The starting design is an antibody Fv set against a response regulator receiver domain-containing protein from Algoriphagus. Every structure here is computed, as is every verdict on binding, and none comes from experiment.

Target sequence: MKIKLLIIDDDKVSLLIAEKFLIVSGIKKIVQEILIFNKPIDALKLLFAAEDNDEMCQLWILLDINMPKISGWDFLNRVESVDLKKDVKVIMLTSSISEEDKNRAASYNSVYGYISKPLDMDKCNEIKQIILNSENGI

Starting design: VH: QVQLVQSGAEVKKPGSSVKVSCEASGVTSDDYSLSWVRQAPGQGLEWMGGIYVRYDIINYAQKFQGRVTITADGLTSTVYMELSRLRSEDTAVYFCARADPSKRKRRYSIQIWGQGTMVTVSA VL: DIQMTQSPSSLSASVGDRVTITCRASQSIFRFLNWYQQKPGKAPSLLIFSGFILLSGVPSRFSGSGSGTDFTLTISSLQPEDFATYYCQQYKGSVYTFGQGTKVEIK

Modelled complex:
């Protein structure tokens, strides 16, 4: 199983900080590749590319909610509206702490976690644990 | 089709240790987690601990910390659980359980449970 | 460790009844919760993954709901094969816990 971690956030500083914390946390022991996307449309293009048929590859996405043009909710709706050939799992990584947003995120089949910004080592360890637990919780 | 086969029933004296094995038959890989869960007669399920084999990440329930040791032998696809300083309250069926990543559905994997190992602790 | 409290501990019901079992976590677990059915002498069987996802082959009369700390398993119309013990189990983080179980018996 190969795991790729995508980080999607319109704030370039947030992307660099998140990538740095995740690398320092040792997440590369679990994931083979970290890809950062300042524009969610570019990540959608990767997800919907027809030529990538590696079903032994798992895609994990750290997804911000508040982004211009294509929000995190818009991104989730697009991912869930079609039967993707890729194994895609999402963790919300967002400044929103509202219970309404947490409950909404929990209603999506593809969403496996909700982590508030800013990242710290404890939250990075939580992300690692979510990835490790993703099979069926046993 | 993967199956988990556990070692046979054991009768132990208080103060001793027991080591239960759980062997995966069929497709083998070290990219999995495995949990140990016990059930005393007429009682509920207790999660004791688990291991992510590839990364050697091991976690124990607080109740068993210091008495339980989980180890893995990647060559034989076998995971062991050892429980020390046994007492009568440790009389239970001990199960191993894991996901089967070779049978993964898009959103979840199938769970596989061993047949259970009865451990009886009596004087 | 996160404590899981099931309610009720047991219940008696008739075939056709609607059965509701609740599970409360001592802290938020988002939706990292599984529901299991166990029949005597057998290993547990996973019914519901991640709060509400029904495993293939599980009858549609079973449903799960809730997120955060409060979760519910519902059997809309109890069948003879549903008399069993049901467990919730959280998998947030590195240490998992089961609820104490709910025994569903014939009235």
């Amino acid at each position: 199983m190969k795991i790729k971690l995508l980080i999607i956030d319109d704030d370039k500083v947030s992307l660099l900080i998140a990538e740095k914390f995740l690398i320092v946390s040792g997440i590369k022991k679990i994931v083979q590749e970290i890809l950062i996307f300042n524009k969610p449309i570019d990540a959608l293009k990767l997800l919907f590319a027809a030529e990538d048929n590696d079903e032994m590859c798992q895609l994990w996405i750290l997804l911000d909610i508040n982004m211009p043009k294509i929000s995190g909710w818009d991104f989730l709706n697009r991912v869930e509206s079609v039967d993707l050939k890729k194994d895609v799992k999402v963790i919300m990584l967002t400044s929103s702490i509202s219970e309404e947003d947490k409950n909404r995120a929990a209603s999506y089949n593809s969403v496996y976690g909700y982590i508030s910004k800013p990242l710290d080592m404890d939250k990075c360890n939580e992300i690692k644990q979510i990835i490790l637990n993703s099979e069926n919780g046993i | 089709q993967v199956q988990l086969v556990q070692s046979g029933a054991e009768v132990k004296k208080p103060g001793s240790s027991v080591k239960v094995s759980c062997e995966a038959s069929g497709v083998t890989s070290d990219d999995y987690s495995l949990s140990w869960v016990r059930q005393a007669p007429g009682q509920g399920l207790e999660w004791m601990g688990g291991i992510y084999v590839r990364y050697d990440i091991i976690n124990y329930a607080q109740k068993f910390q210091g008495r339980v040791t989980i180890t893995a032998d990647g060559l034989t696809s076998t995971v062991y659980m050892e429980l020390s300083r046994l007492r009568s309250e440790d009389t239970a069926v001990y199960f191993c359980a894991r996901a089967d990543p070779s049978k993964r559905k898009r959103r979840y994997s199938i769970q596989i449970w061993g047949q259970g190992t009865m451990v009886t602790v009596s004087a | 460790d996160i404590q899981m409290t099931q309610s009720p501990s047991s219940l008696s019901a008739s075939v056709g009844d609607r059965v509701t079992i609740t599970c409360r976590a001592s802290q938020s677990i988002f939706r990292f919760l599984n529901w299991y059915q166990q029949k005597p002498g057998k290993a547990p069987s996973l019914l519901i993954f991640s709060g509400f996802i029904l495993l293939s082959g599980v009858p549609s009369r079973f449903s799960g709901s809730g997120s955060g700390t409060d979760f519910t398993l519902t059997i809309s119309s109890l069948q003879p094969e549903d008399f069993a013990t049901y467990y919730c189990q959280q998998y947030k983080g590195s240490v998992y816990t089961f609820g104490q179980g709910t025994k569903v018996e014939i009235k």

Numbering runs sequentially along each chain. Binder residues carry VH or VL, and all others belong to the target. CDR-L1 and CDR-L2 lie over the stretch from Ala105 to Tyr114, which runs from a helix through a loop into a strand. CDR-H2 rests on Lys29, Ile30 and Leu132, while CDR-H3 and CDR-L3 flank the target's tail, Asn133 to Ile138. Each candidate is compared with the parent sequence, the best design so far.

## VL position 30

What does VL F30L do in CDR-L1? Predicted affinity falls sharply. VL Phe30 lies against Ala105, Ala106 and Val111 through Tyr114, whereas the leucine candidate has no reliable docked position. Leucine is also hydrophobic, so this patch probably favors the breadth of a flat ring.

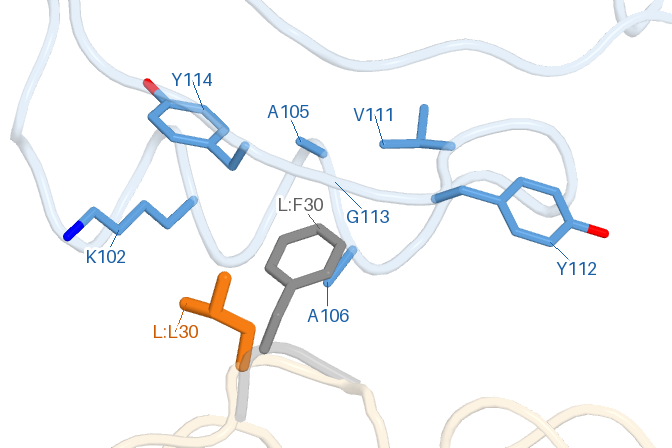
VL F30L, overlaid on the parent's pose near Ala105, Ala106 and Tyr112, with the old side chain gray, the new one orange and target residues blue. These views use one predicted model apiece and draw its polar contacts as dashes; some don't hold up in repeat predictions, and the text doesn't count them.

## VH 110 and VL 30

How does VH I110S in CDR-H3 fare alongside VL F30D? Predicted affinity falls. VH Ser110 makes a backbone hydrogen bond to Asn136, which isoleucine only grazed, and VL Lys92 gains a salt bridge to Glu126. But VL Asp30 merely brushes Tyr112 and Gly113. Losing the ring is the likely cost, though the contacts leave unexplained why this pair suffers less than leucine alone.

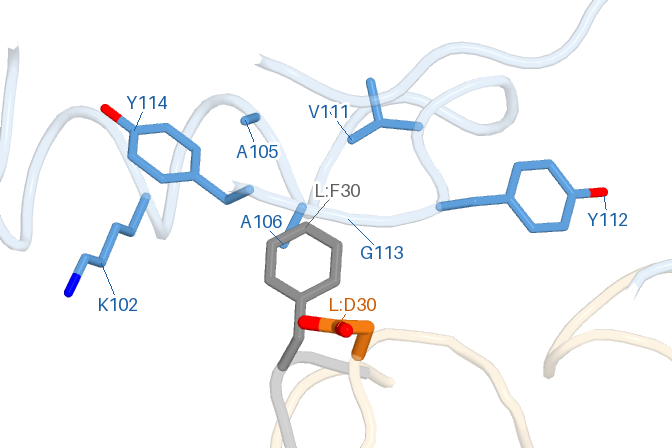
VL F30D beside Ala105, Ala106 and Val111 through Tyr114.

## VL position 96

What follows from VL Y96A in CDR-L3? Predicted affinity holds about level, and the parent sequence stays. The tyrosine hydrogen-bonds to Asn133 and leans on it and Ile138, while alanine makes no lasting contact. Those interactions apparently add little, perhaps because other CDR-L3 residues also hold Asn133.

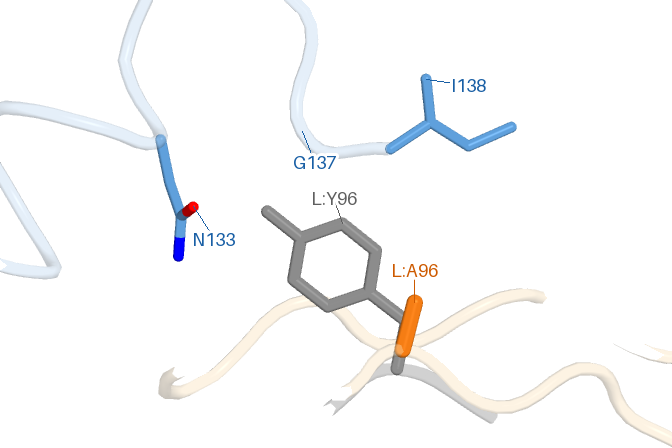
VL Y96A near Asn133, Gly137 and Ile138.

## VH 35 and 55

What happens with VH S35D in CDR-H1 and VH Y55L in CDR-H2? Predicted affinity drops steeply. VH Ser35 sits against Ile138 and VH Tyr55 covers Lys29, Ile30 and Leu132, but the candidate cannot be placed with confidence. Either an added charge or a lost ring could be responsible.

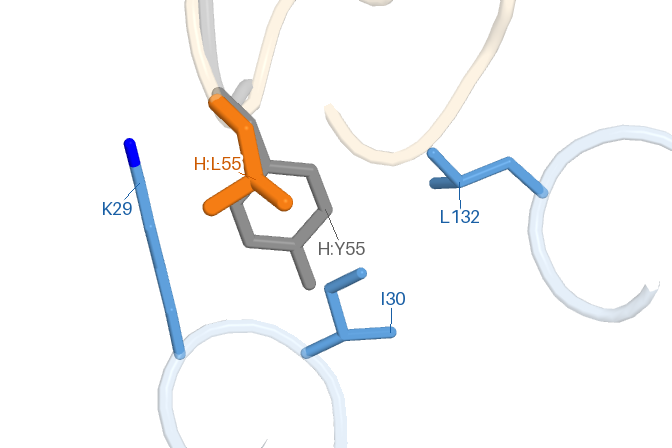
VH Y55L, overlaid on the parent's pose beside Lys29, Ile30 and Leu132.

## VH position 55

And VH Y55L by itself? Again predicted affinity falls a long way, with no dependable pose. Leucine presumably cannot span Lys29, Ile30 and Leu132 as tyrosine does. This substitution is enough to account for the previous result, leaving the effect of VH S35D unknown.

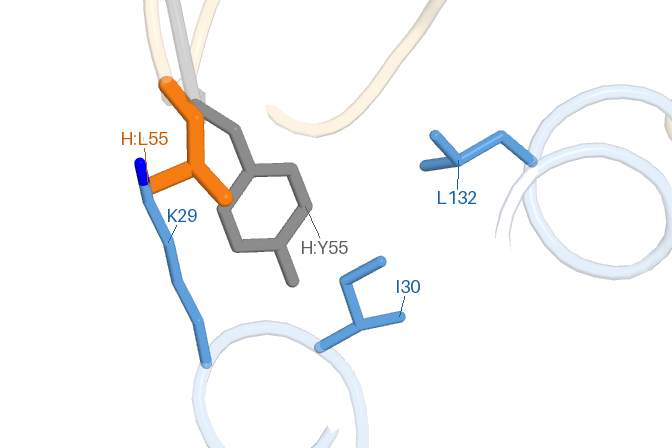
VH Y55L alone, overlaid on the parent's pose near Lys29, Ile30 and Leu132.

## VH position 107

What does VH R107L bring to CDR-H3? Predicted affinity rises, and this candidate becomes the parent sequence. Like arginine, leucine rests on Asn109 and keeps a backbone hydrogen bond to Tyr112, while neighboring VH Arg106 gains a hydrogen bond to the Val79 backbone. The charge seems unnecessary here, and a less flexible, nonpolar side chain may make the same contacts more cheaply.

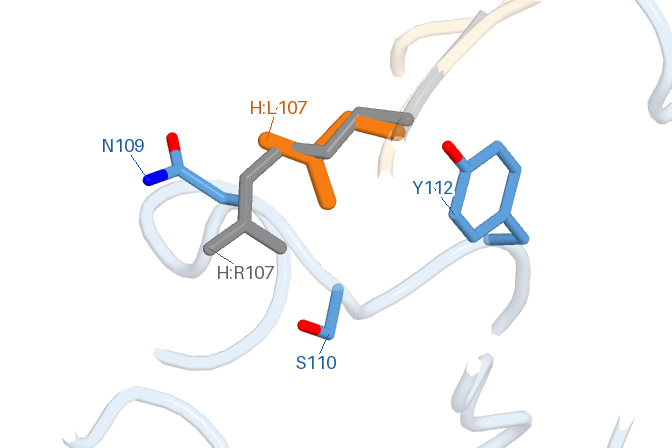
VH R107L beside Asn109, Ser110 and Tyr112.

## VH 55 and 104

How do VH Y55W and, in CDR-H3, VH R104L perform together? Predicted affinity declines. Tryptophan keeps tyrosine's contacts with Ile30 and Leu132. VH Arg104, although close to the like-charged Lys89, touches Met1 and forms salt bridges with Asp87 and Glu135, and leucine replaces none of this. VH Leu107 also loses its hold, despite new hydrogen bonds from VH Ser33 and VH Arg54. The missing salt bridges are a plausible cause, but neither substitution is tested alone.

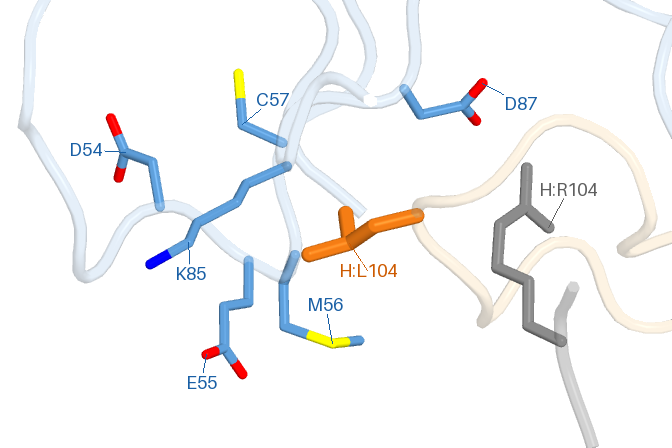
VH R104L near Asp54, Glu55, Lys85 and Asp87, with the old binder overlaid on the new pose.

## VL position 52

What is the effect of VL F52R in CDR-L2? Predicted affinity falls. Phenylalanine lies on Ser107 and Asn109; arginine still touches Ser107 and hydrogen-bonds to Asn109 and the Ala106 backbone. Farther away, VH makes some new contacts with the tail, but VH Arg104 loses both salt bridges, which may outweigh the gains.

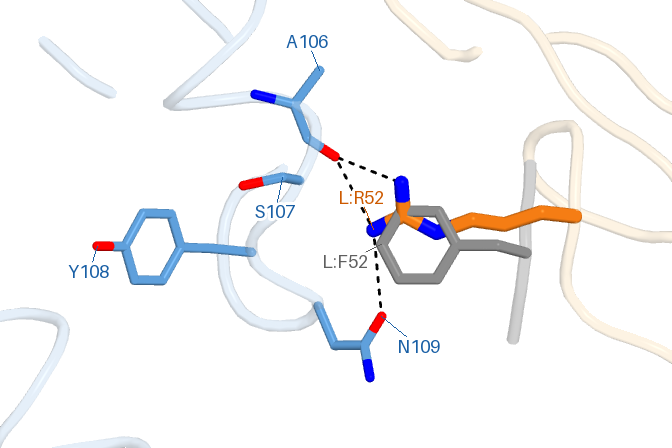
VL F52R beside Ala106, Ser107 and Asn109.

## VL 52 and 53

What about VL F52I with its neighbor VL I53Q? The fall in predicted affinity is large. VL Ile52 has no persistent contact, and VL Gln53 only skims Asn109, where isoleucine was seated. The salt bridge from VH Arg104 to Glu135 also goes. Together the substitutions appear to strip away CDR-L2's nonpolar cover of Ser107 and Asn109.

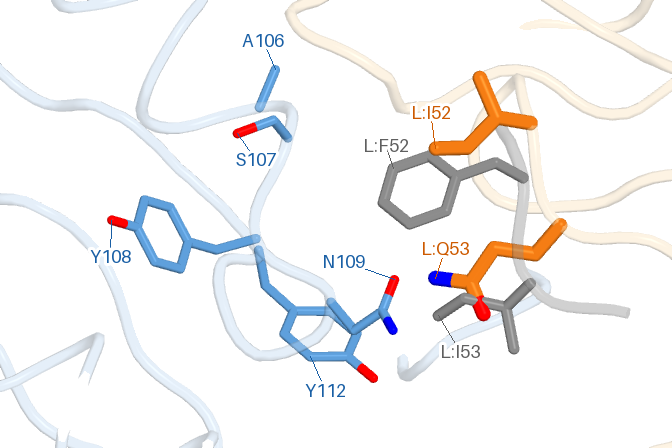
VL F52I and VL I53Q near Ser107, Asn109 and Tyr112.

## VL 52 again

Where does VL F52Y, which adds just a hydroxyl, lead? Predicted affinity goes down. Tyrosine trades packing on Ser107 and Asn109 for a hydrogen bond to Asn109. As with arginine, VH picks up other contacts while VH Arg104 loses its salt bridges. All the replacements here suggest that phenylalanine's packing helps position the wider interface.

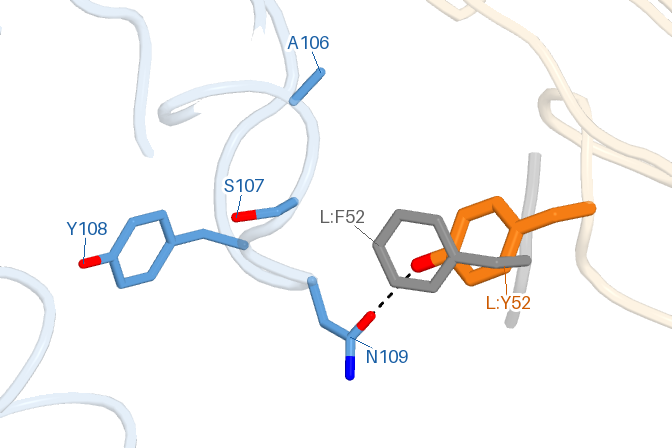
VL F52Y beside Ser107, Tyr108 and Asn109.

## VL position 31

How does CDR-L1 respond to VL R31N? Predicted affinity falls. Arginine lies along Ala106 and Asn109 and hydrogen-bonds to the backbones of Tyr108, Asn109 and Val111. Asparagine bonds only to the Ala106 backbone, probably lacking the reach and hydrogen-bond donors to engage the loop's carbonyls.

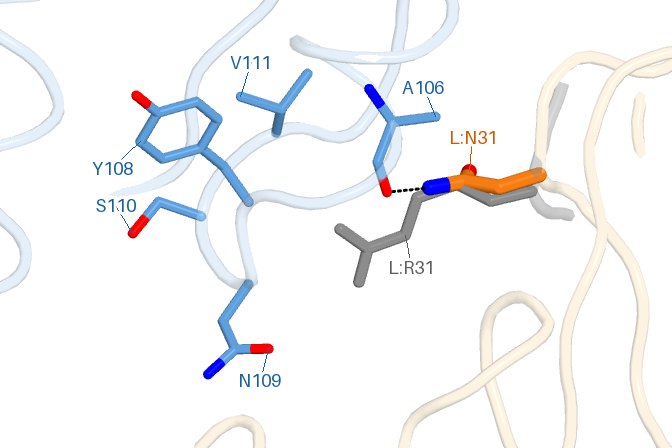
VL R31N near Ala106, Tyr108, Asn109 and Val111.

## VL 32 and 93

What comes of VL F32W in CDR-L1 plus VL G93Q in CDR-L3? Predicted affinity plunges. In the parent sequence, VL Phe32 meets Tyr112 and Ile130, and the VL Gly93 backbone hydrogen-bonds to Gln129 and Asn133. The candidate finds no convincing pose. Both substitutions add bulk, so crowding is plausible, as is losing glycine's backbone freedom.

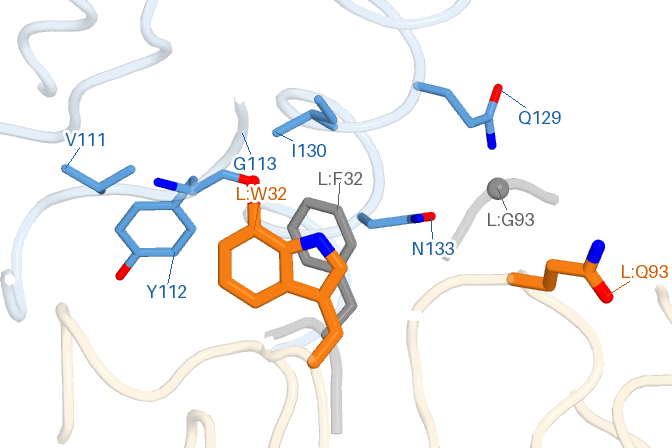
VL F32W and VL G93Q near Tyr112, Gln129, Ile130 and Asn133.

## VL 32 and 49

What results from VL F32N with the framework substitution VL F49S? Predicted affinity rises, and both pass into the parent sequence alongside VH R107L. VL Asn32 gives up Ile130 and only grazes Tyr112. VL Ser49 exchanges packing on Tyr112 and Asn136 for a hydrogen bond to the Glu135 backbone. VL Lys92 gains a salt bridge to Glu126, while VH Gln111 releases Asn136 and VH Arg106 releases Val79. Smaller side chains may let the tail settle better, though neither can be credited separately.

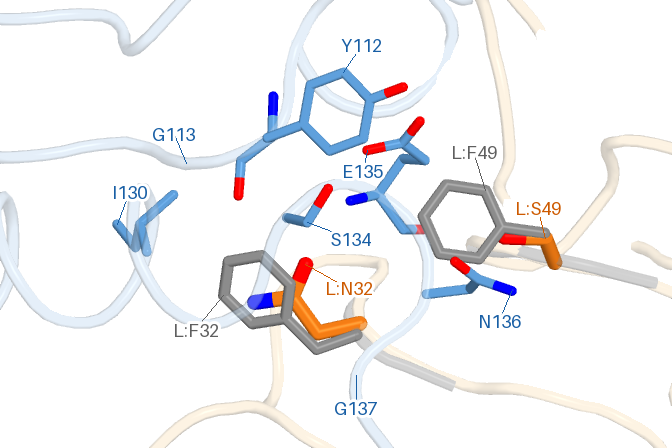
VL F49S and VL F32N near Tyr112, Ile130, Glu135 and Asn136.

## VH position 109

What does VH S109E do in CDR-H3? Predicted affinity falls heavily. The serine hydrogen-bonds to Glu135 and, through its backbone, to Asn136, whereas the glutamate candidate's placement is uncertain. A longer, negative side chain would probably crowd and repel Glu135.

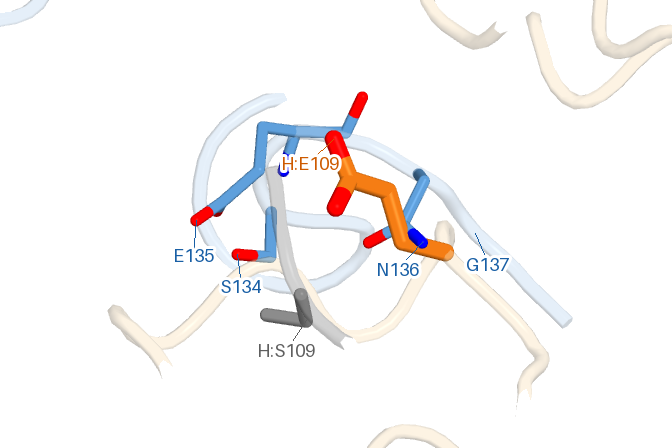
VH S109E, overlaid on the parent's pose beside Glu135 and Asn136.

## VH 106 and VL 30

How does VH R106Q in CDR-H3 combine with VL F30T? Predicted affinity sinks far below the parent's, and no trustworthy pose emerges. By now VH Arg106 only brushes Lys89 and Glu135, while VL Phe30 still covers its broad patch. Given the earlier results at VL position 30, the lost ring is the likelier culprit.

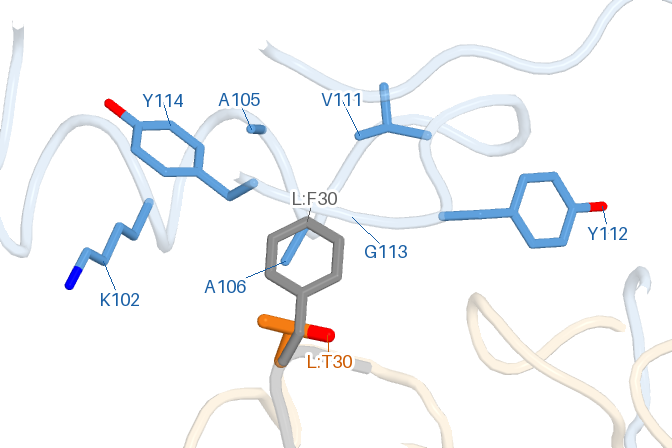
VL F30T, overlaid on the parent's pose near Ala105, Ala106 and Tyr112.

## VH position 35

What happens with VH S35Y in CDR-H1? Predicted affinity falls greatly. The serine nestles against Ile138 and hydrogen-bonds to its backbone, but with tyrosine the complex has no well-defined arrangement. The ring probably fills space that the target's terminal residue needs.

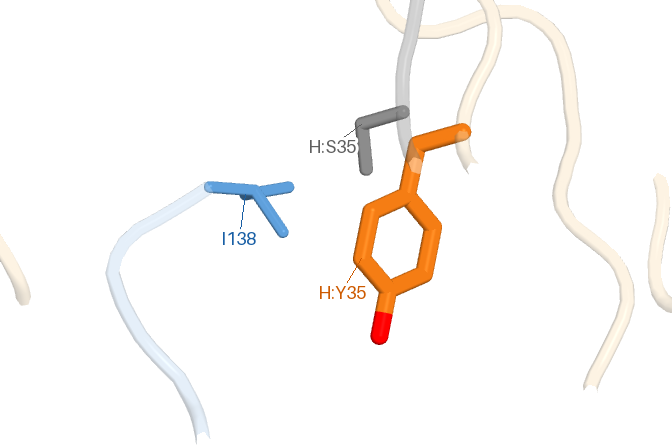
VH S35Y beside Ile138.

## What the target wants

The best design overall carries VH R107L, VL F32N and VL F49S. Its modelled interface is confident, and its predicted affinity is far above the starting design's.

Final design: VH: QVQLVQSGAEVKKPGSSVKVSCEASGVTSDDYSLSWVRQAPGQGLEWMGGIYVRYDIINYAQKFQGRVTITADGLTSTVYMELSRLRSEDTAVYFCARADPSKRKRLYSIQIWGQGTMVTVSA VL: DIQMTQSPSSLSASVGDRVTITCRASQSIFRNLNWYQQKPGKAPSLLISSGFILLSGVPSRFSGSGSGTDFTLTISSLQPEDFATYYCQQYKGSVYTFGQGTKVEIK

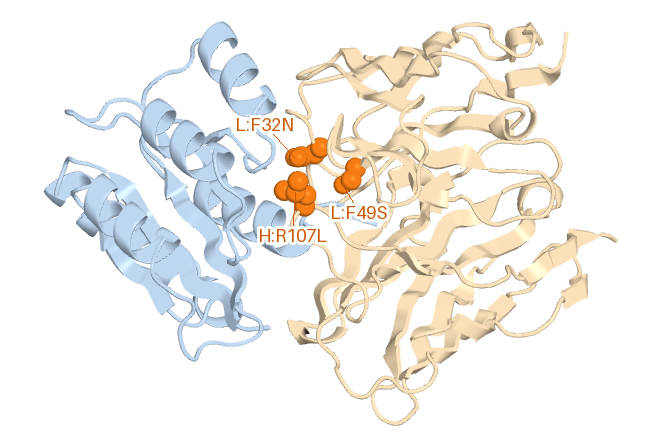
The final complex, with the target pale blue, the binder pale orange and side chains that differ from the start as orange spheres.

Along the stretch from Ala105 to Tyr114, the predictions favor phenylalanine at VL positions 30 and 52, the long hydrogen-bond donor VL Arg31, and leucine over arginine at VH 107. Over Ile30 and Leu132 they favor an aromatic ring, VH Tyr55.

Around the tail they favor small polar residues: VH Ser35, VH Ser109, and VL Ser49 paired with VL Asn32. VH Arg104 appears worth keeping for its salt bridge to Glu135, whereas the VL Tyr96 ring seems dispensable.

The predictions argue against negative charge beside Glu135, bulk beside Ile138, enlarging VL 32 and 93 together, and trading the rings at VL 30, VL 52 or VH 55 for smaller side chains or extra hydrogen bonds.